# Editing a nanobody against a bacterial acylphosphatase

Target, bacterial acylphosphatase: MSKENLKHLTVKIYGRVQGINFRSSAREEAENLNIKGFVRNERDDSVLIEAEGTKENLEELLAWCKKGPLRAEVERVEIEEKDIVGYKNFEIQYS

Starting nanobody, numbered sequentially rather than by an antibody scheme: EVQLVESGGGLVQAGGSLRLSCVASGIDIADADMAWYRQPPGNERDWVATIFGGVILYADSVKGRFTVSRDNAKNTLYLQMNSLEPEDTATYYCWDISNRIWGQGTLVTVSS

Folding the sequences together gives this model.
């Protein structure tokens, strides 16, 4: 029953990141790290991740985001902390 | 109250170096997740770098030239900027990710 250290990060990932299975790869990474939230393509060609997890697991997700899946060319990763929402799963959202 | 005060900006020739400081109060920089942003004249604010726990991220435009570090004893975040280019001209801001607080900014001008 420990929910101490849960954080919510909004992560915007820019570069050549859409159309290359970024969202499915991000879900796989998030599930392995017990991170809840969602991933979505944005109209500005970025990928948005809303991620809730422990500080440690969010660090690992961000380390993965530096490169992304094999064909990604990640140029920028912007983050902001938000209030906990309480996501139960990690989902892919479609635009 | 969290307050962030940037300093160290100035005029420098292309190829030169500057170190920016962001002195924090109301938080412990050792535990803070922080970012550097910059706003070029007449343009939108651009992300430069982030330190989140043990992870440090850089924009591609500054990788290999800029380095983020902390001095916990002085409660200060640094941005070391080497090999400066005119395109690096901007007002530089530090940002506290958790508290969503900006500093006042420090102007860097890189002349050719």
């Amino acid at each position: 029953m420990s929910k101490e250290n849960l954080k919510h990060l909004t992560v915007k990932i820019y570069g050549r990141v859409q159309g290359i299975n970024f969202r499915s790869s991000a879900r796989e990474e998030a599930e392995n790290l017990n991170i809840k939230g969602f991933v979505r393509n944005e109209r500005d060609d970025s990928v948005l991740i809303e991620a809730e997890g422990t500080k440690e697991n969010l660090e690992e997700l961000l380390a993965w985001c530096k490169k992304g899946p094999l064909r990604a060319e990640v140029e920028r990763v912007e983050i902001e902390e938000k209030d906990i929402v309480g996501y139960k799963n990690f989902e892919i959202q479609y635009s | 109250e969290v307050q962030l005060v940037e300093s160290g900006g100035g005029l420098v020739q292309a190829g030169g170096s500057l170190r920016l400081s962001c002195v924090a109060s109301g938080i412990d920089i050792a535990d803070a997740d922080m970012a550097w942003y910059r706003q070029p004249p007449g343009n939108e604010r651009d992300w430069v770098a982030t330190i989140f726990g043990g992870v440090i991220l850089y924009a591609d435009s500054v990788k290999g030239r800029f380095t983020v570090s902390r001095d916990n004893a002085k409660n200060t975040l640094y941005l070391q900027m080497n090999s400066l280019e005119p395109e690096d001209t901007a007002t530089y801001y530090c940002w506290d990710i958790s508290n969503r607080i900006w500093g006042q900014g420090t102007l860097v001008t890189v002349s050719s």

All structures and changes in binding described here were computed, and none was measured.

## G53S

The starting nanobody served as the first reference, the best design so far. The first mutant carried G53S in CDR2, where the glycine only grazed target K55 and E59.

Predicted binding moved downward. The mutant could not be placed reliably on the target, so its contacts offered no explanation. The loop may have needed the backbone freedom of glycine.

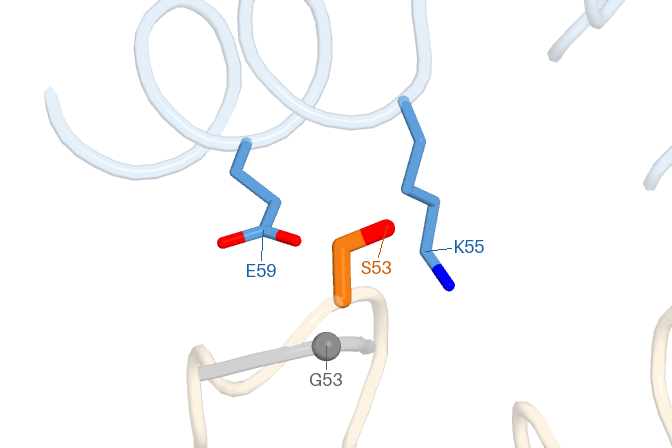
G53S laid onto the reference pose near target K55 and E59, with the old side chain gray, the new one orange and target residues blue. Here and below, any dashes link polar atoms that lie close in one sampled model; a bond that most other predictions lack is treated as absent in the text.

## F52E

F52E replaced a CDR2 phenylalanine that lay against target L9 and I79 in the strands and K55, L58, E59 and L62 in a helix.

When it was introduced into the reference, predicted binding declined sharply. No dependable binding geometry emerged. Glutamate probably fared badly because it brought a charge into a largely hydrophobic patch, close to the target's acidic E59.

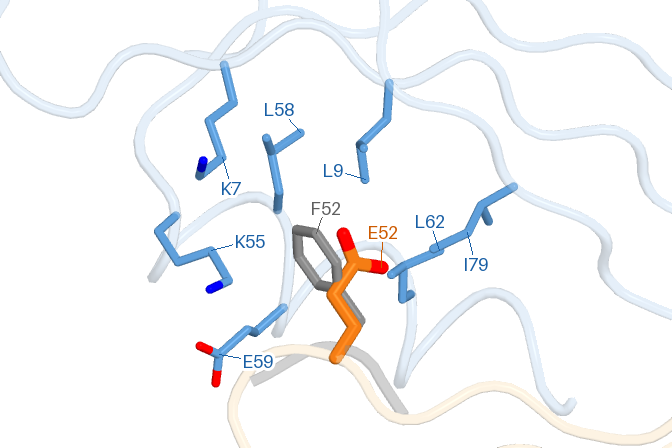
F52E laid onto the reference pose among target L9, K55, L58, E59, L62 and I79.

## S98L

In CDR3, S98L replaced a serine that formed a hydrogen bond with target E81.

The outcome was a predicted loss of binding, and the mutant's placement was uncertain. A leucine side chain cannot form hydrogen bonds, so the edit probably traded a useful polar contact for nonpolar bulk beside a charge.

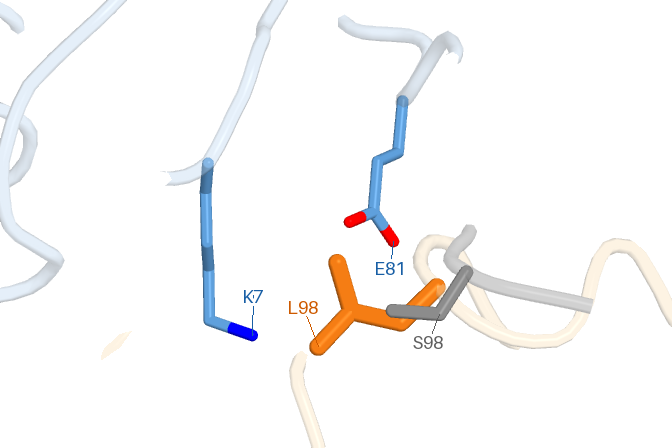
S98L with target K7 and E81.

## F52M

F52M put methionine in place of the CDR2 ring that rested between the target's helix and strands, against L9, L62, I79 and their neighbours.

With this edit, the complex was expected to be much less stable. No trustworthy arrangement was found. Methionine is hydrophobic but slim and flexible, which suggested that the patch needed the broad, rigid shape of the ring as well as its nonpolar character.

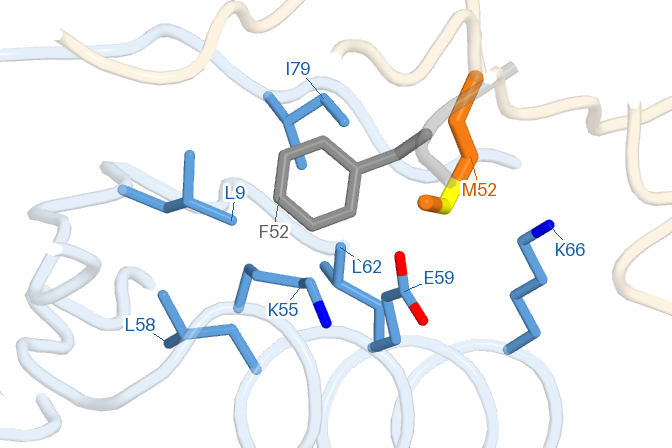
F52M with target L9, K55, L58, E59, L62, K66 and I79.

## R100K

R100K exchanged one positive side chain for another in CDR3, where the arginine formed a salt bridge with target E80.

Predicted binding moved upward, and this mutant became the reference. In place of the salt bridge, the lysine made a hydrogen bond to the backbone of target E81, while binder I97 lost its contact with target E80. Lysine's compact charged tip may have suited this strand better than arginine's wide one.

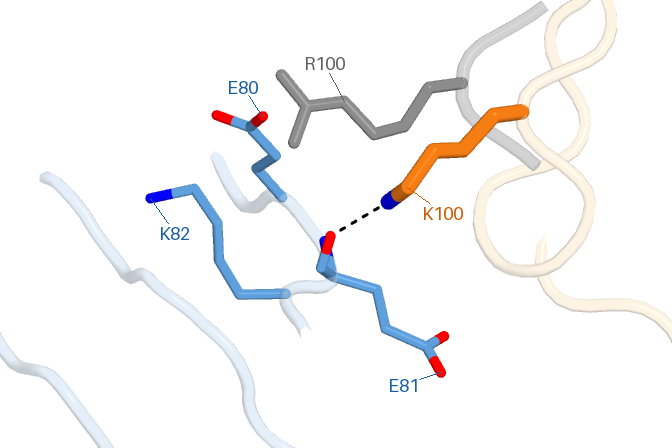
R100K with target E80, E81 and K82.

## I97L

I97L altered a CDR3 isoleucine that, in the new reference, leaned on target I79.

Once it was introduced, predicted binding improved greatly, and the edit was carried forward with R100K. Leucine touched both I79 and E81 of the target. In CDR1, binder D31 gained a backbone hydrogen bond to target K55, and binder D33 gained a salt bridge with target K7 and a contact with target E81. Moving the side-chain branch outward by one carbon may have let both loops settle more closely.

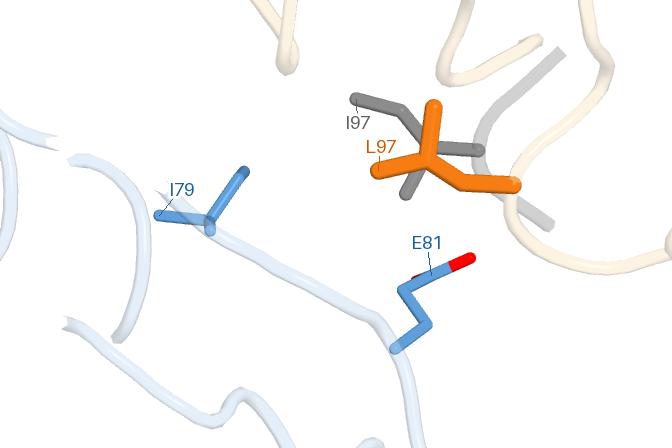
I97L with target I79 and E81.

## T50R and L57K

This mutant combined T50R and L57K in CDR2. The threonine had touched target I79, and the leucine had lain against target K66, V77 and I79.

The result was a large predicted loss of binding, with no well-defined complex. Long, positive side chains probably suited neither the hydrophobic strand residues nor the target's nearby K66, although the cost could not be assigned to either edit alone.

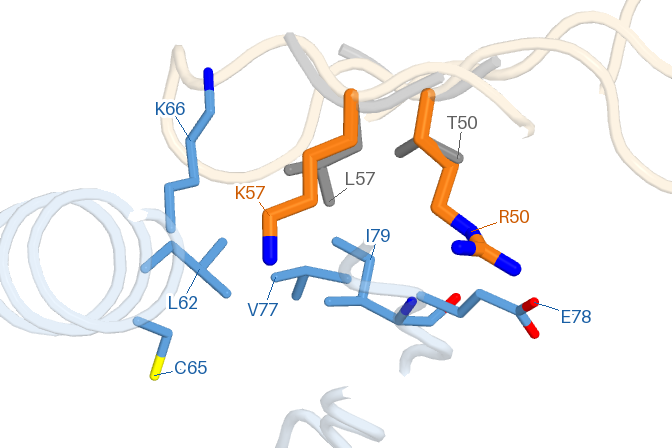
T50R and L57K laid onto the reference pose near target L62, K66, V77, E78 and I79.

## S98D

S98D placed an acid in CDR3. In the reference, the serine formed hydrogen bonds with target K7 and E81, and its backbone also bonded to E81.

The resulting complex was predicted to be far less stable. Aspartate made a salt bridge with target K7 but sat close to the negative E81, and binder D31 lost its bond to target K55. Repulsion and lost hydrogen bonds probably outweighed the new bridge. A hydroxyl can partner both a lysine and a glutamate, whereas a carboxylate suits only the lysine.

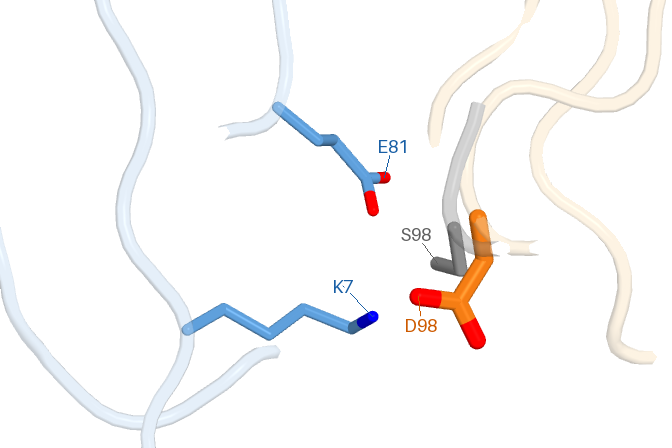
S98D with target K7 and E81.

## I56V and L57V

I56V and L57V shortened adjacent CDR2 residues. The isoleucine's backbone had formed a hydrogen bond with target K66, while the leucine had contacted target K66, V77 and I79.

Predicted binding moved steeply downward. Binder V56 kept the backbone bond, but V57 reached only target K66 and V77. Binder L97 also lost target I79, and binder S98 lost its backbone bond to target E81. Poorer coverage of I79 was a plausible cause, though the edits were not tested separately.

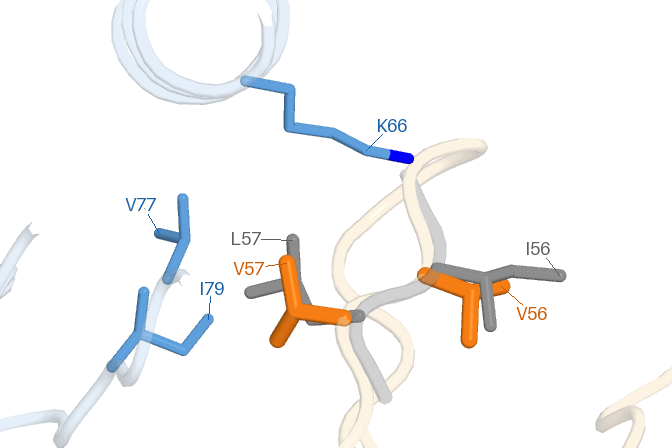
I56V and L57V with target K66, V77 and I79.

## F52L

F52L substituted leucine for the CDR2 ring, which by now touched target K7 as well as L9, K55, L58, E59, L62 and I79.

When the reference received this edit, predicted binding fell sharply, and the nanobody had no reliable position on the target. As with methionine, a smaller hydrophobic side chain apparently could not fill the space that phenylalanine occupied.

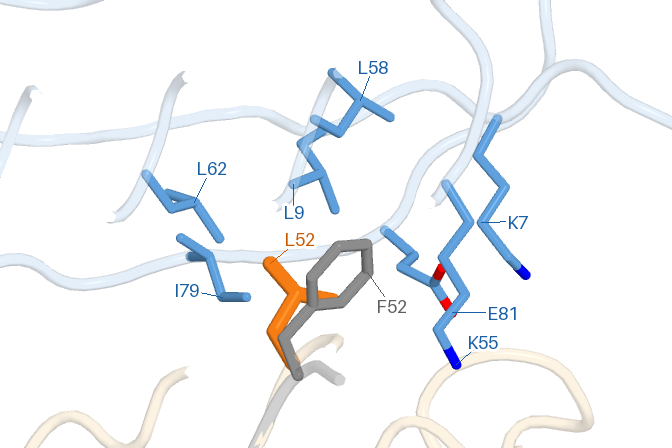
F52L laid onto the reference pose among target K7, L9, K55, L58, L62 and I79.

## L57R

L57R changed only the CDR2 leucine that lay across target K66, V77 and I79.

The outcome was a large loss of predicted binding, and the new contacts could not be established. Arginine probably gave up a snug hydrophobic fit while bringing positive charge near target K66. Together with the lysine and valine mutants, this suggested that the position needed both nonpolar character and sufficient reach.

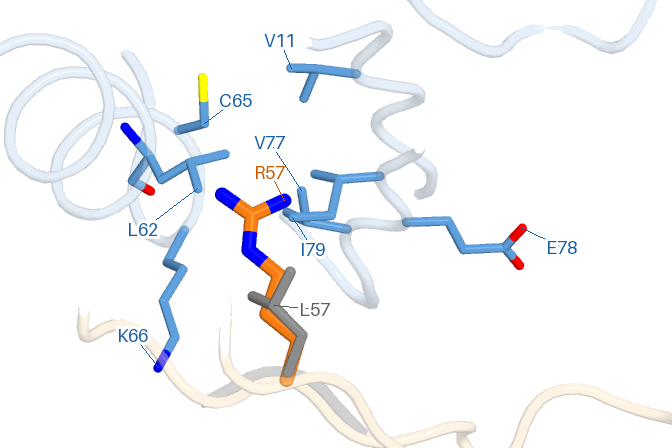
L57R laid onto the reference pose near target L62, K66, V77 and I79.

## L97H

L97H put histidine in CDR3, where the leucine rested on target I79 and E81.

With histidine there, the complex was expected to be much less stable, and its geometry remained unresolved. A flat, polar ring was probably a poor partner for target I79, which both isoleucine and leucine had met with aliphatic surface.

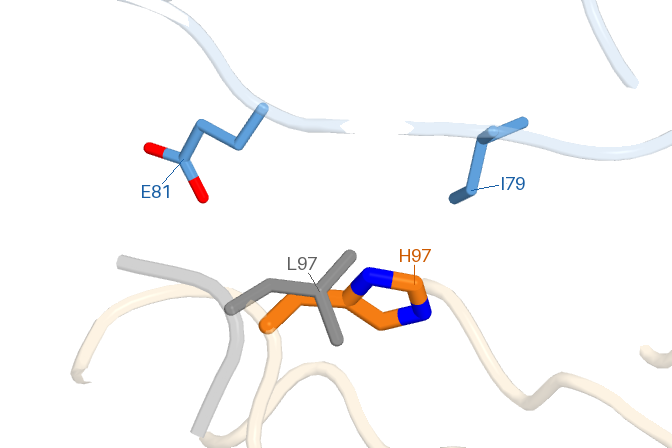
L97H with target I79 and E81.

## T50L and S98Q

T50L in CDR2 came together with S98Q in CDR3. The threonine had contacted target I79, and the serine had formed hydrogen bonds with target K7 and E81.

Predicted binding went far downward. The nanobody adopted a different pose, with its L50 against target E59 and its Q98 only brushing target A63 and K67. One or both of the larger side chains may have been too bulky for the original arrangement.

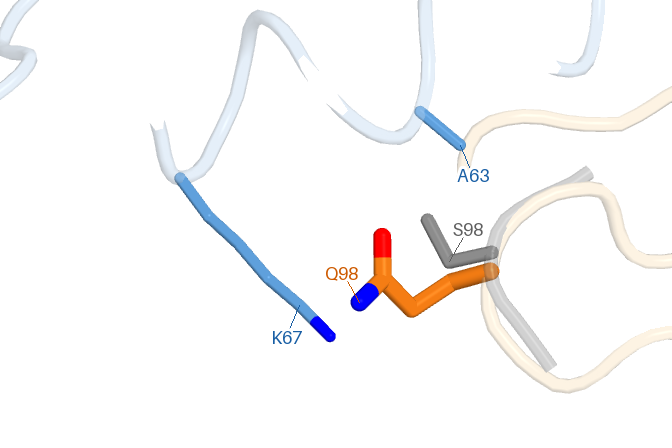
S98Q near target A63 and K67, with the reference binder laid onto the mutant's pose.

## Y58F

Y58F removed the hydroxyl from a CDR2 tyrosine that made only glancing contact with target R76.

When it was introduced, predicted binding held about steady, and the reference was retained. Phenylalanine skimmed target R76 in the same way, so the hydroxyl seemed dispensable. Binder D33 and L97 lost their packing against target E81, and binder S98 lost its backbone bond to it. Those particular contacts therefore appeared to matter little.

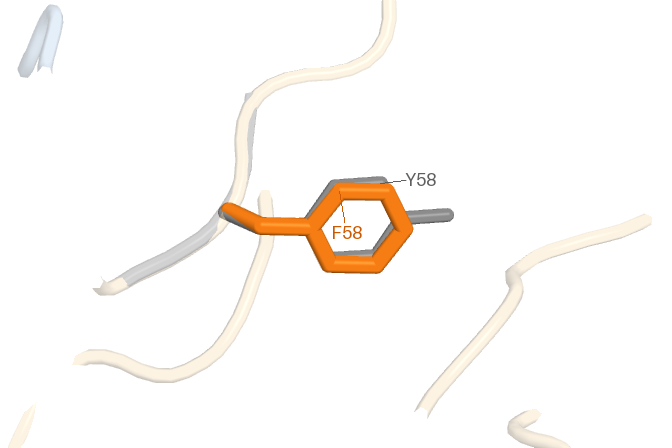
Y58F, with no target residue close enough to be drawn.

## A32G and Y58V

This mutant paired A32G in CDR1 with Y58V in CDR2. The alanine had lightly touched target K55, and the tyrosine had just reached target R76.

The outcome was a predicted loss of binding. Glycine still grazed target K55, while valine made no consistent target contact. Such marginal contacts did little to explain the loss. Either edit might have weakened the support of the binder's own loops.

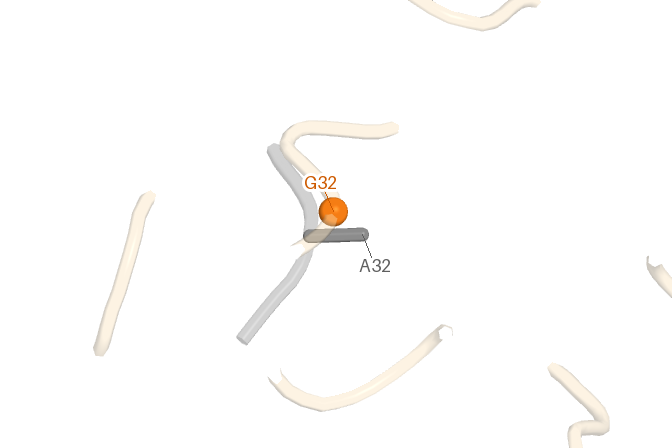
A32G, with no target residue close enough to be drawn.

## D28T and I56T

D28T and I56T introduced threonines into CDR1 and CDR2. The aspartate had no lasting contact with the target, and the isoleucine bonded to target K66 through its backbone.

With both edits, the complex was predicted to be more stable, and they joined I97L and R100K in the reference. Binder T28 likewise lacked a lasting contact, and T56 kept the backbone bond. Framework D60 gained a contact with target R76, while binder D33 lost its packing on target E81 and binder S98 its backbone bond there. These shifts did not clearly explain the gain, and neither edit could be credited alone.

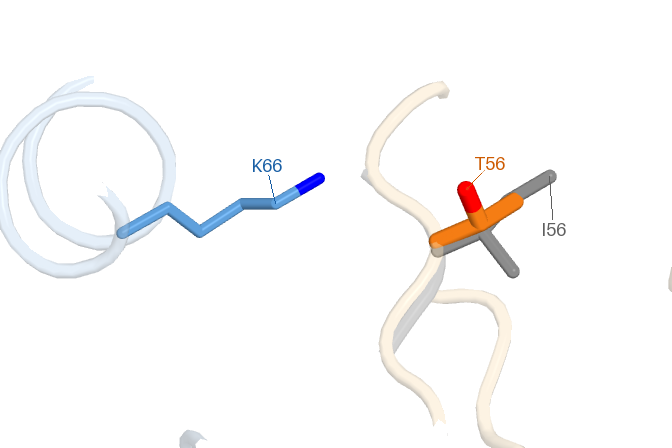
I56T with target K66.

## F52A and L97A

F52A and L97A each cut a side chain back to a methyl group. The CDR2 phenylalanine had covered the patch around target L9, L58, L62 and I79, and the CDR3 leucine had also touched I79.

Predicted binding dropped steeply, and no convincing complex emerged. Loss of hydrophobic packing was the likely reason, consistent with earlier mutants at both positions, although each edit's share was unknown.

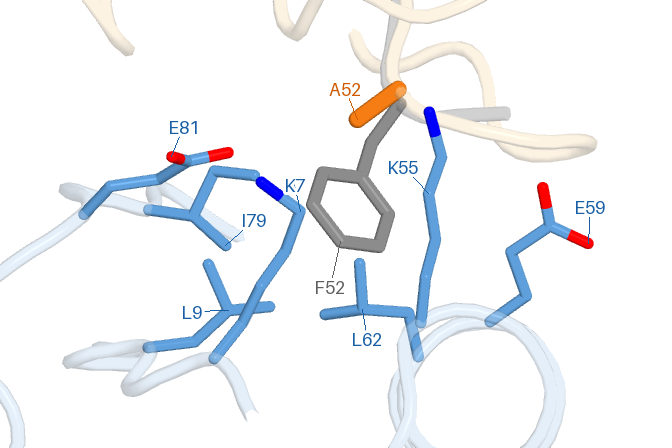
F52A laid onto the reference pose among target K7, L9, K55, E59, L62 and I79.

## D33Y

D33Y replaced a CDR1 aspartate that formed a salt bridge with target K55 but also lay near the like charge of target E81.

When tyrosine was introduced, predicted binding declined greatly, and the binding mode was uncertain. Any relief from repulsion was probably outweighed by losing the salt bridge or by crowding from the large ring.

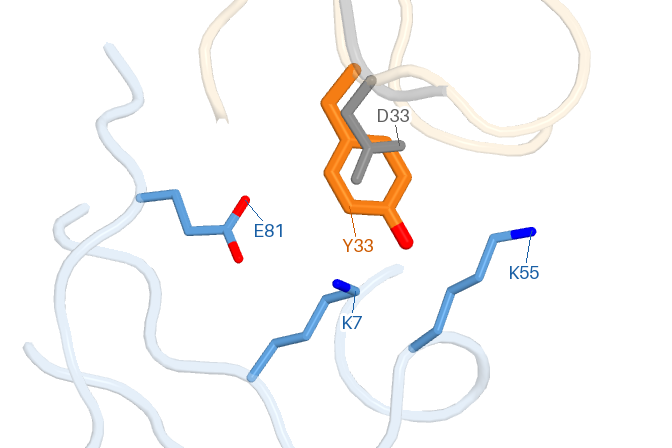
D33Y with target K7, K55 and E81.

## G53S in the updated reference

G53S was made again, now in the updated reference. The CDR2 glycine still made only faint contact with target K55 and E59.

The outcome was again a predicted loss of binding. This time the serine was modelled resting against target E59 and forming a hydrogen bond with it, so the contacts did not explain the decline. Both results fitted the inference that this loop favored a backbone shape most easily adopted by glycine.

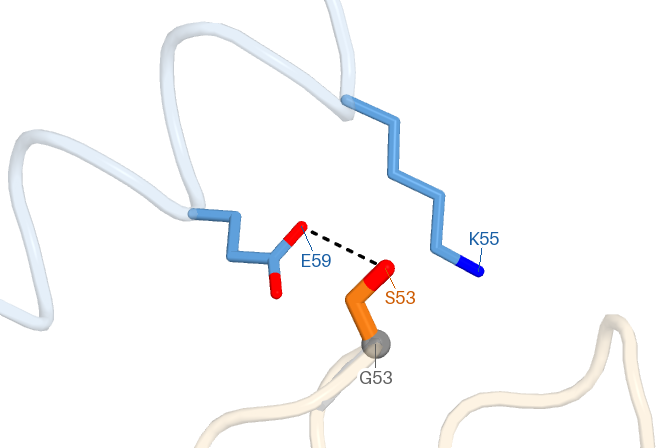
G53S with target K55 and E59.

## The best design and what the target favored

The best design carried D28T, I56T, I97L and R100K, and was predicted to bind far better than the starting nanobody, with a confidently modelled interface.

Final sequence: EVQLVESGGGLVQAGGSLRLSCVASGITIADADMAWYRQPPGNERDWVATIFGGVTLYADSVKGRFTVSRDNAKNTLYLQMNSLEPEDTATYYCWDLSNKIWGQGTLVTVSS

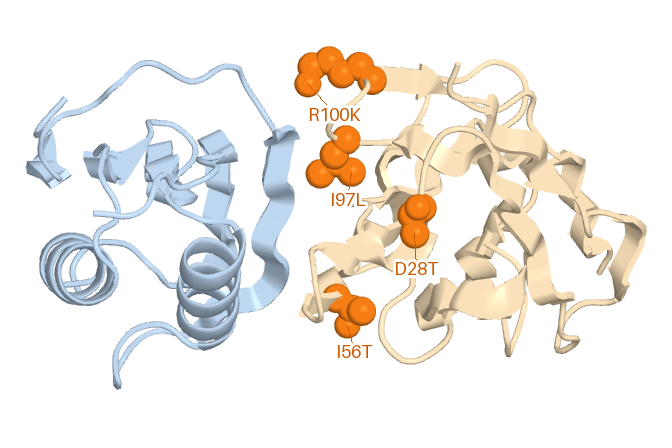
The whole final complex, with the target pale blue, the binder pale orange and side chains that differ from the start as orange spheres.

The predictions favored a hydrophobic centre built on binder F52, whose ring spanned the target's helix and strands around L9, L58, L62 and I79. Binder T50, L57 and L97 also gathered on target I79. Leucine was the best residue tried at positions 57 and 97, while T50 was changed only alongside other edits.

Around that centre, the models favored compact polar groups on the binder: D33 paired with target K55, the neutral S98 hydroxyl bonded to target K7 and E81, and the tip of K100 reached the backbone of target E81. In CDR2, glycine was preferred to serine at position 53, and the backbones of G54 and T56 bonded to target E59 and K66. Threonines at binder positions 28 and 56 were supported only as a pair.

The predictions argued against replacing the binder's F52 ring, even with methionine or leucine, and against charged, polar or shortened replacements for its L57 and L97. They also disfavored bulky residues at binder positions 33 and 98, and an added negative charge beside target E81, even one that gained a salt bridge.